Biochemist: How does a nanobody grip a largely helical surface where charged side chains, which are costly to strip of water, lie among greasy ones? That is the problem posed by this DUF742 domain-containing protein from Pseudomonas.

The target sequence is: MSHEHQRIDLAILRIVRRLCSSRPRKLTFGQIYIELVRACTSLPAIPVCVTTVDTMVREGLLTSAKVLEPDLSFPYTQHLISGLTEIGAASLADQRVTCSR

The starting nanobody is: QVQLVESGGALVQPGGSLRLSCAASGFTFSIFNMRWYRQAPGKEREWVAGIRSILGRTSYEDSVKGRFTISRDDARNTVYLQMNSLKPEDTAVYYCAAEAPVGAVVSGGNDYWGQGTQVTVSS

Predicted starting complex, target first:
């Protein structure tokens, strides 16, 4: 449980690095979520995952090309993610050993 | 429904150590930033330390840097404050607080506070 949240934040960094590393791309939350499902044996509910991505953008770890406003059917801020920031990439490098386990 | 319960406050001599705990329930702990505040008698409450939900990044008020360490255990829904090299000016009621992520509907959008635990540093 305690590592579940840290694992999805690190997993998100790895996914974004992998999917955006070769060419400019704009990733939807759905594209990130599909990769989280593949990477994580225990995954929080969708509202927690989408909130984690939004928080990572606001904390300067992910680059957002576009903000998608909440609506009544999906009341969460979403982003089109275009990559890692320098801080996001550095944070992933510092955590590589813990992620191999 | 929501609870933050601090514990570990005690009377200790200058130079001593204490570990405060804050047990959380009733909300999604893992997405909240956790903070410690303190309030000395007759003074305004002041921020002491924070630990972010993302990557567990920590920050400290200048007067406690190097002496206090904040940590979190998301499996136990608990945040800690390890206080070393305690001084009489650290005497205060210590409060745990949970800061909701901006725009987070899943959290209910509110910050939460505990009731406090007394730390007294006196010879």
């Amino acid at each position: 449980m305690s590592h579940e949240h840290q694992r999805i934040d690190l997993a998100i960094l790895r996914i974004v690095r992998r999917l955006c590393s070769s060419r400019p791309r704009k990733l939807t939350f759905g594209q990130i979520y599909i990769e989280l499902v593949r990477a994580c044996t225990s995954l929080p509910a969708i509202p927690v995952c989408v909130t984690t991505v939004d928080t990572m953008v606001r904390e300067g770890l992910l680059t957002s090309a576009k903000v998608l406003e909440p609506d009544l059917s999906f009341p969460y801020t979403q982003h089109l993610i275009s990559g890692l920031t320098e801080i996001g990439a550095a944070s992933l490098a510092d955590q590589r050993v813990t992620c191999s386990r | 429904q929501v609870q933050l319960v601090e514990s570990g406050g005690a009377l200790v001599q200058p130079g001593g150590s204490l570990r405060l705990s804050c047990a959380a329930s009733g909300f999604t702990f893992s997405i909240f930033n956790m903070r410690w505040y303190r309030q000395a008698p007759g003074k305004e409450r002041e921020w002491v330390a924070g630990i972010r939900s993302i990557l567990g990044r920590t920050s400290y008020e200048d007067s406690v840097k190097g002496r206090f360490t904040i940590s979190r255990d998301d499996a136990r829904n608990t945040v800690y404050l390890q206080m070393n090299s305690l001084k009489p000016e650290d005497t205060a009621v210590y409060y745990c607080a949970a800061e909701a992520p901006v725009g987070a509907v899943v959290s209910g959008g509110n910050d939460y506070w505990g009731q406090g635990t007394q730390v007294t540093v006196s010879s």

Structural biologist: Every structure and change in binding here is predicted, not measured. Mutations are in the nanobody, which is numbered sequentially rather than by an antibody scheme. Each design is built on and compared with the incumbent, the best so far.

Biochemist: What does Ser53→Leu + Leu55→Lys + Arg57→Asn do in CDR2?

Structural biologist: Predicted affinity falls. Leu55 rests against the target's Asp9, Leu10 and Leu61, with a backbone hydrogen bond to Asp9, while the other two only graze the target. The variant cannot be placed reliably. A charge beside those leucines may be costly, but the mutations aren't separated.

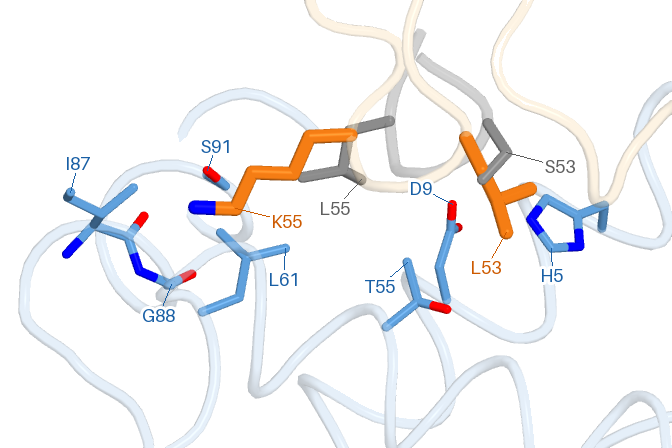
Leu55→Lys and Ser53→Leu overlaid on the incumbent's pose, with old side chains gray, new ones orange, and target residues, including Asp9, Thr55 and Leu61, blue. Here and below, any dashes link polar atoms that lie close in one sampled model; the discussion ignores those that don't recur across predictions.

Biochemist: And Ile54→Met, in the same loop?

Structural biologist: It is expected to hurt. Ile54 nestles among the target's Asp9, Thr55, Met56 and Glu59, and with methionine the pose becomes uncertain. Both are hydrophobic, so isoleucine's compact, branched shape probably matters.

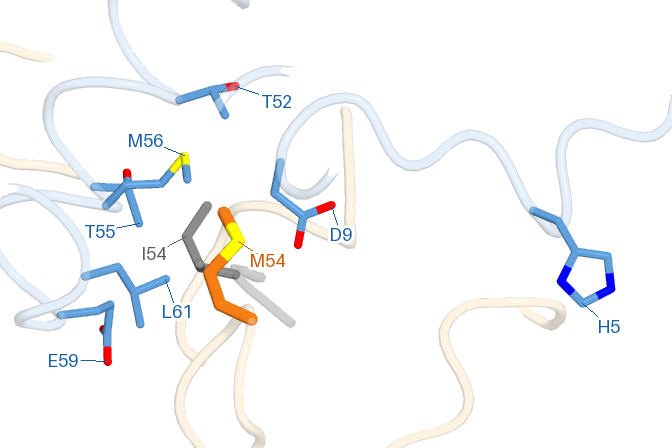
Ile54→Met near target Asp9, Thr55, Met56 and Glu59.

Biochemist: How about Arg52→Tyr + Leu55→Val + Arg57→Pro?

Structural biologist: That is a poorer predicted binder, with no dependable pose. Arg52 in CDR2 forms a salt bridge with target Glu59, which tyrosine cannot replace. Valine's shorter reach and proline's constrained backbone could also contribute.

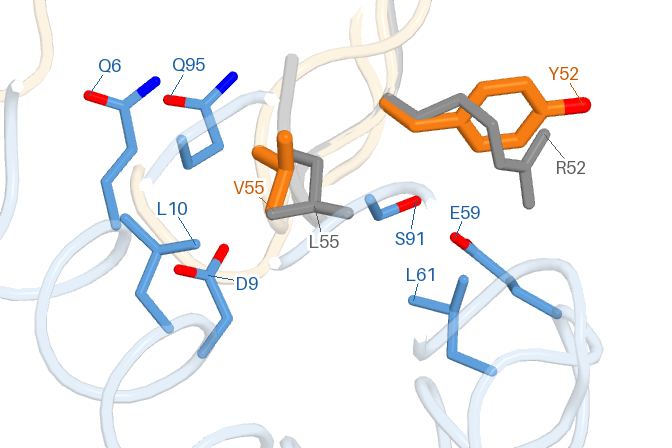
Leu55→Val and Arg52→Tyr overlaid on the incumbent's pose, near target Asp9, Leu10, Glu59 and Leu61.

Biochemist: What of Thr28→Val + Pro101→Asn + Val102→Glu, across CDR1 and CDR3?

Structural biologist: It is predicted to bind more weakly. Thr28 and Pro101 brush the target's Val48 and Thr55 respectively, and Val102 leans on target Arg58. Glutamate might seem a natural partner for that arginine, but no trustworthy pose emerges to support the pairing.

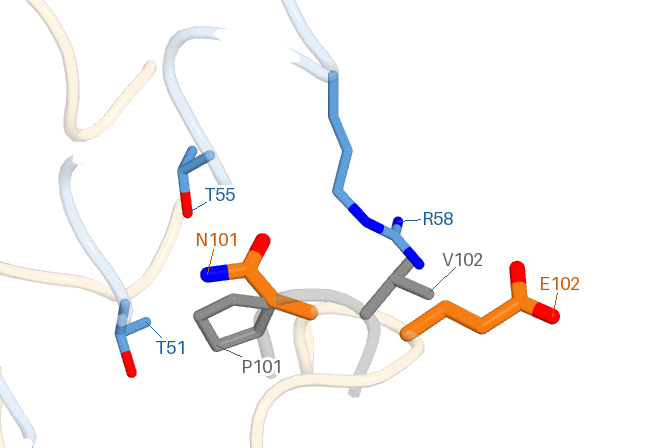
Val102→Glu and Pro101→Asn near target Thr51, Thr55 and Arg58.

Biochemist: And Val102→Pro + Val105→Asn, both in CDR3?

Structural biologist: Predicted affinity rises, and this becomes the incumbent. Pro102 keeps the contact with target Arg58, while Asn105 gives up valine's contact with target Tyr76. Elsewhere, the nanobody's Thr28 settles against target Val48. Proline may stiffen the loop usefully, though neither mutation can be credited alone.

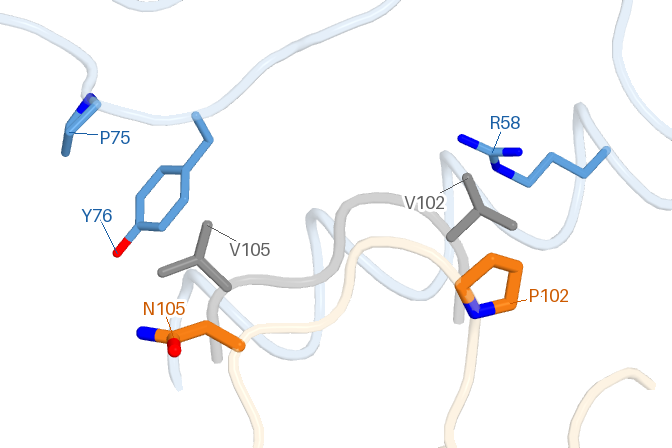
Val102→Pro and Val105→Asn near target Arg58, Pro75 and Tyr76.

Biochemist: What happens with Phe32→Tyr + Arg52→Glu?

Structural biologist: Predicted affinity falls sharply, and the pose is unresolved. Phe32 in CDR1 has no lasting target contact, so I suspect the charge reversal, which would set a carboxylate against target Glu59.

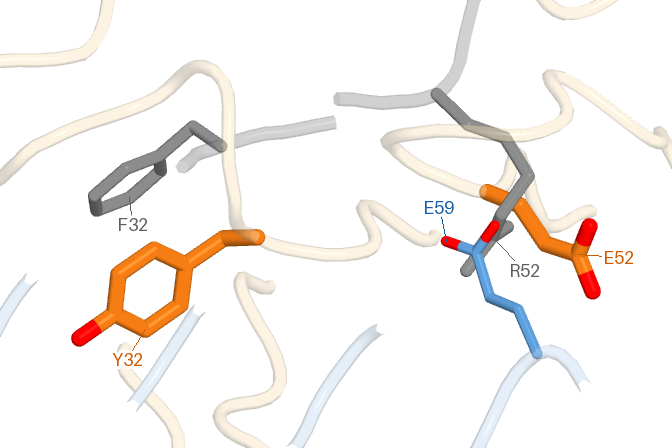
Arg52→Glu and Phe32→Tyr, shown with target Glu59.

Biochemist: What about Gly103→Tyr in CDR3?

Structural biologist: It is predicted to be deleterious. Glycine makes no persistent contact, whereas tyrosine reaches the target's Asp54 and Thr77, so the contacts don't explain the loss. Perhaps the loop, as it stands, pays a conformational price to accommodate the ring.

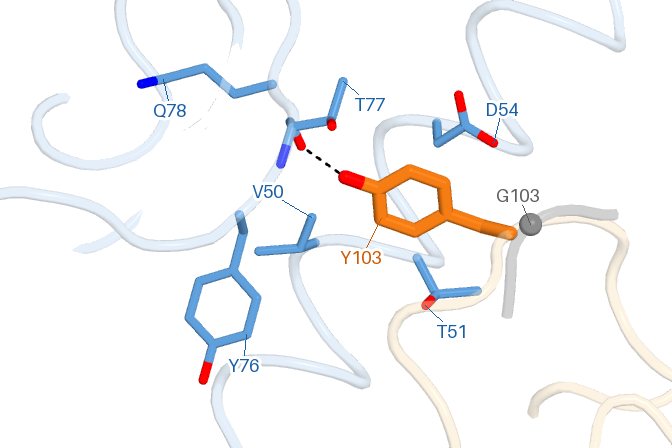
Gly103→Tyr near target Asp54 and Thr77.

Biochemist: And Ile54→Tyr + Pro101→Tyr?

Structural biologist: That is a far poorer predicted binder, without a reliable placement. The incumbent's Ile54 fits against target Thr55, Met56 and Glu59, and its Pro101 skims target Thr51 and Thr55. Either ring might crowd this helix.

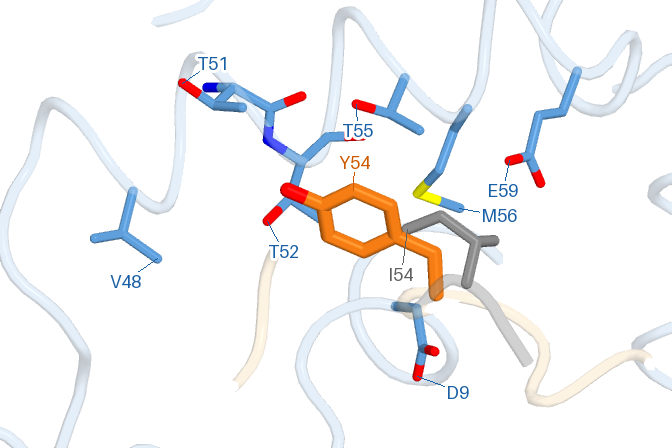
Ile54→Tyr overlaid on the incumbent's pose, near target Thr55, Met56 and Glu59.

Biochemist: What does Ser30→Phe do in CDR1?

Structural biologist: It is expected to hurt badly. Serine just reaches target Val48, and with phenylalanine no clear binding mode remains. A light contact apparently need not mean room for a large side chain.

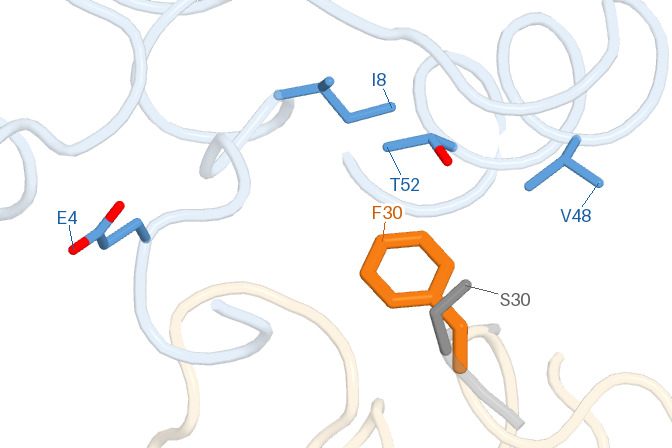
Ser30→Phe near target Glu4, Ile8, Val48 and Thr52.

Biochemist: How does Phe29→His + Pro101→Ser fare?

Structural biologist: It is predicted to bind much more weakly, with an uncertain pose. Phe29 has no stable target contact and Pro101 only glancing ones, so direct contacts explain little. Either residue may support the shape of its loop.

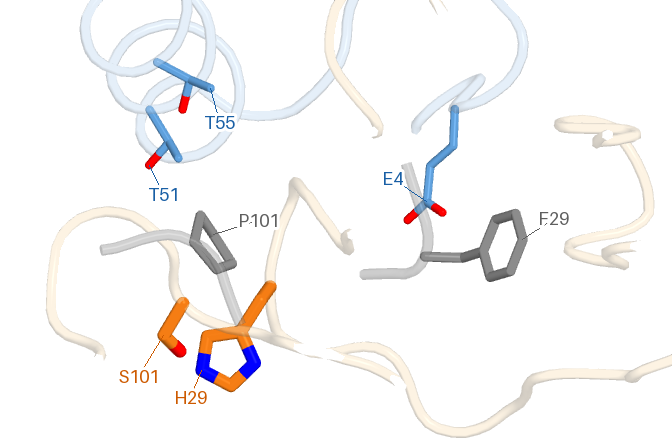
Phe29→His and Pro101→Ser overlaid on the incumbent's pose, near target Glu4, Thr51 and Thr55.

Biochemist: And Arg52→Asn on its own?

Structural biologist: Predicted affinity falls steeply, and no convincing pose survives. Asparagine is short and neutral, so it cannot make the salt bridge to target Glu59. This isolates the position, and the tyrosine and glutamate designs also fit a need for arginine's reach and charge.

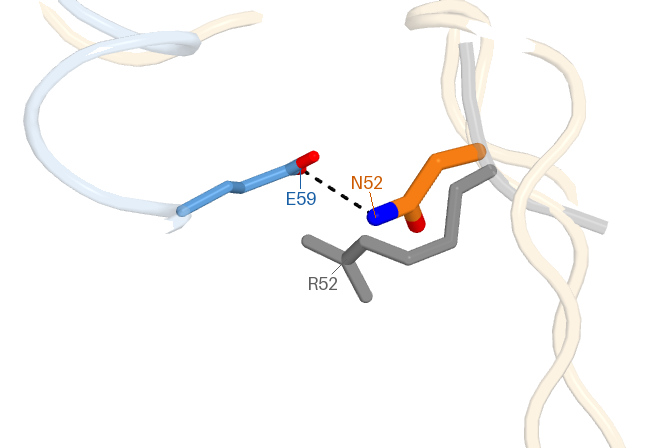
Arg52→Asn beside target Glu59.

Biochemist: What about Thr28→Asn + Phe29→Ile + Ser30→Phe?

Structural biologist: The set is predicted to be strongly deleterious. It rewrites the stretch of CDR1 beside target Val48 and leaves the placement in doubt. Phe30 may suffice to explain this, given its result alone, so we learn little about the others.

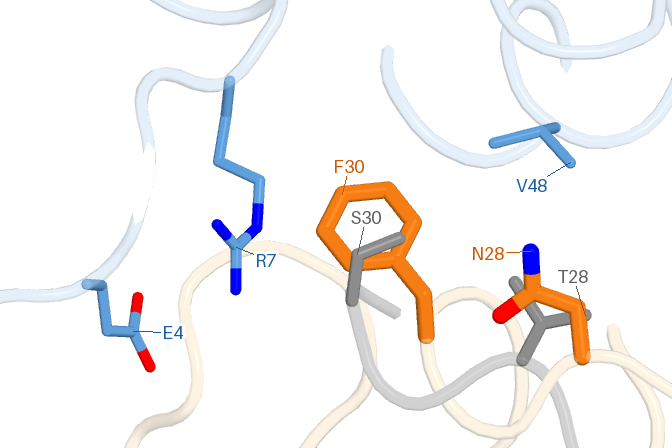
Thr28→Asn and Ser30→Phe near target Glu4, Arg7 and Val48.

Biochemist: And Leu55→Asp?

Structural biologist: It is a much poorer predicted binder, with no settled pose. Leucine's contacts suggest why: aspartate would bring negative charge up to target Asp9 while withdrawing hydrophobic cover from target Leu10 and Leu61.

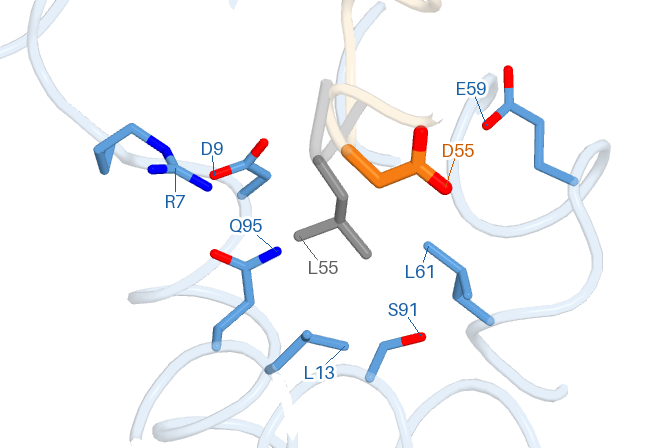
Leu55→Asp overlaid on the incumbent's pose, near target Asp9, Leu13 and Leu61.

Biochemist: What comes of Thr28→Ile + Ser53→Asp?

Structural biologist: Predicted affinity falls a long way. Thr28 lies against target Val48, and Ser53 is at the edge of target Asp9. Repulsion between the aspartates is plausible, but the pose is unreliable and isoleucine may share the blame.

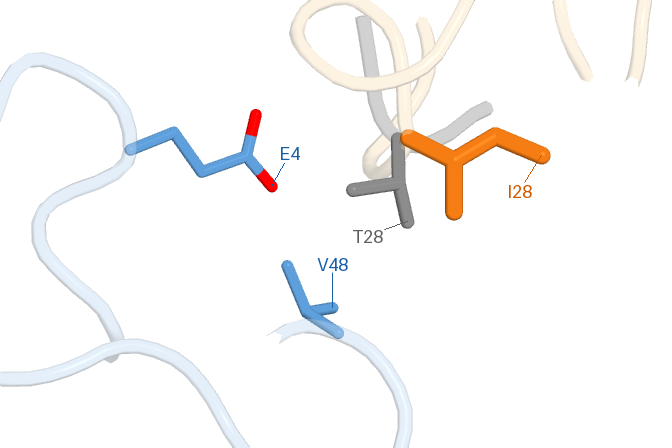
Thr28→Ile overlaid on the incumbent's pose, near target Glu4 and Val48.

Biochemist: And Arg57→Lys + Pro101→Ala?

Structural biologist: The pair is expected to hurt greatly, and its pose is unclear. Arg57 only grazes target Leu61, as Pro101 does target Thr51 and Thr55, which hardly accounts for the loss. Since lysine keeps the charge, arginine's shape or proline's rigidity may matter.

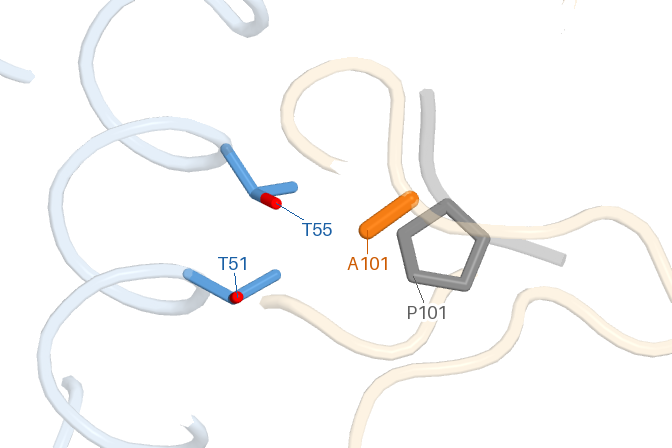
Pro101→Ala near target Thr51 and Thr55.

Biochemist: How about Gly103→Tyr + Asn105→Pro + Gly108→Glu?

Structural biologist: This design is predicted to bind more tightly and becomes the incumbent. None of the replaced CDR3 residues holds a steady contact. Tyr103 now lies against target Val50, Asp54 and Thr77, hydrogen bonding through its backbone to target Thr51 and through its hydroxyl to the backbone of Thr77. Pro105 meets the rings of target Pro47 and Tyr76, while Glu108 makes no lasting contact. Tyrosine alone is predicted to hurt, so context matters. Pro105 may shape the loop to seat it, though that isn't isolated.

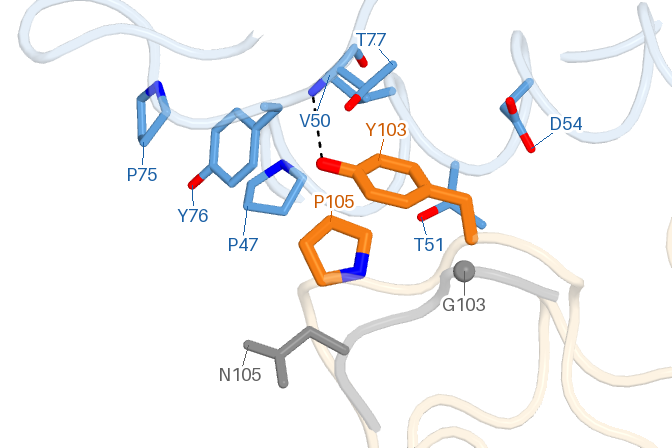
Gly103→Tyr and Asn105→Pro near target Pro47, Val50, Thr51, Asp54, Tyr76 and Thr77.

Biochemist: What does Val106→Gly do in that loop?

Structural biologist: It is predicted to be beneficial and is carried forward. Valine touches target Pro47 and glycine has no stable partner, so contacts don't explain the gain. Added backbone freedom may let the neighbouring residues settle better.

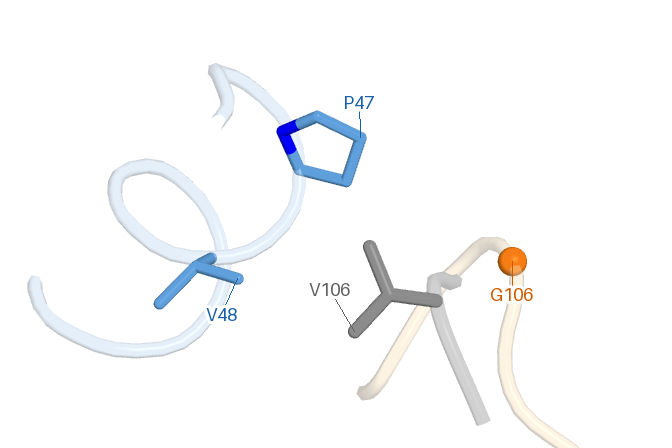
Val106→Gly near target Pro47 and Val48.

Biochemist: And Ser30→Met?

Structural biologist: It is predicted to bind far more weakly, even though methionine presses against target Pro44 and Val48, where serine merely brushes Val48. The contacts offer no reason, but together with phenylalanine this suggests that the position needs something small or polar.

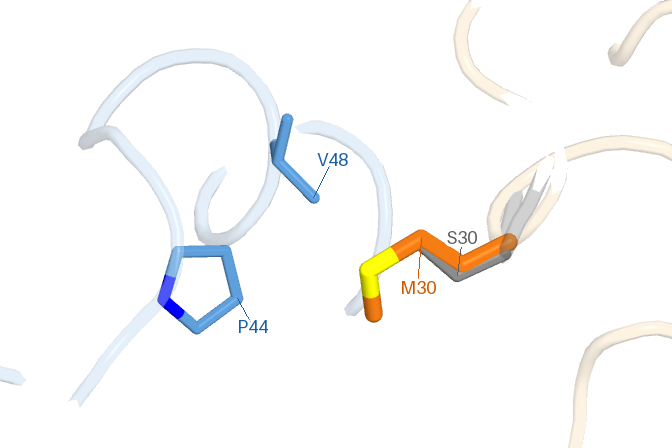
Ser30→Met near target Pro44 and Val48.

Biochemist: Which design comes out best overall?

Structural biologist: The one carrying Val102→Pro + Gly103→Tyr + Val105→Pro + Val106→Gly + Gly108→Glu, all in CDR3. It is a far better predicted binder than the start, with a confidently modelled interface.

Its sequence is: QVQLVESGGALVQPGGSLRLSCAASGFTFSIFNMRWYRQAPGKEREWVAGIRSILGRTSYEDSVKGRFTISRDDARNTVYLQMNSLKPEDTAVYYCAAEAPPYAPGSEGNDYWGQGTQVTVSS

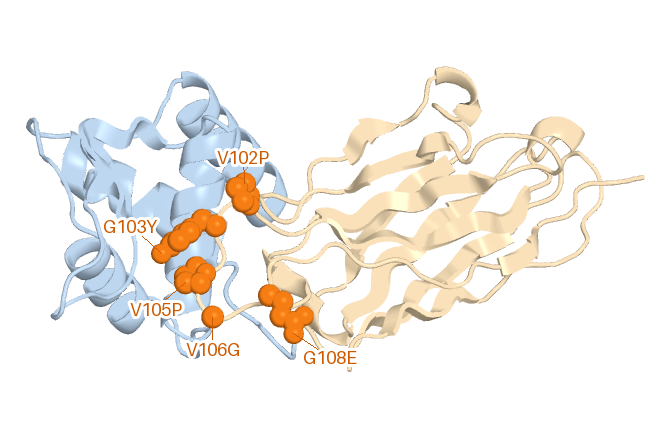
The final complex, with the target pale blue, the nanobody pale orange and side chains that differ from the start as orange spheres.

Biochemist: So what does this target want from a binder?

Structural biologist: In CDR2, the predictions favor a long, positive Arg52 for target Glu59, a branched Ile54 against target Thr55 and Met56, and a hydrophobic Leu55 over target Leu10 and Leu61. In CDR1, they favor keeping Thr28 on target Val48, Ile31 on target Thr51, and a small Ser30.

In CDR3, they favor a combination: Pro101 on target Thr51, Pro102 on target Arg58, an aromatic, hydrogen-bonding Tyr103 reaching target Thr77, and Pro105 against target Pro47 and Tyr76, followed by a flexible Gly106. They disfavor losing Arg52, putting charge at position 55, adding bulk at 30, replacing Ile54 with methionine, and introducing Tyr103 without its accompanying loop changes.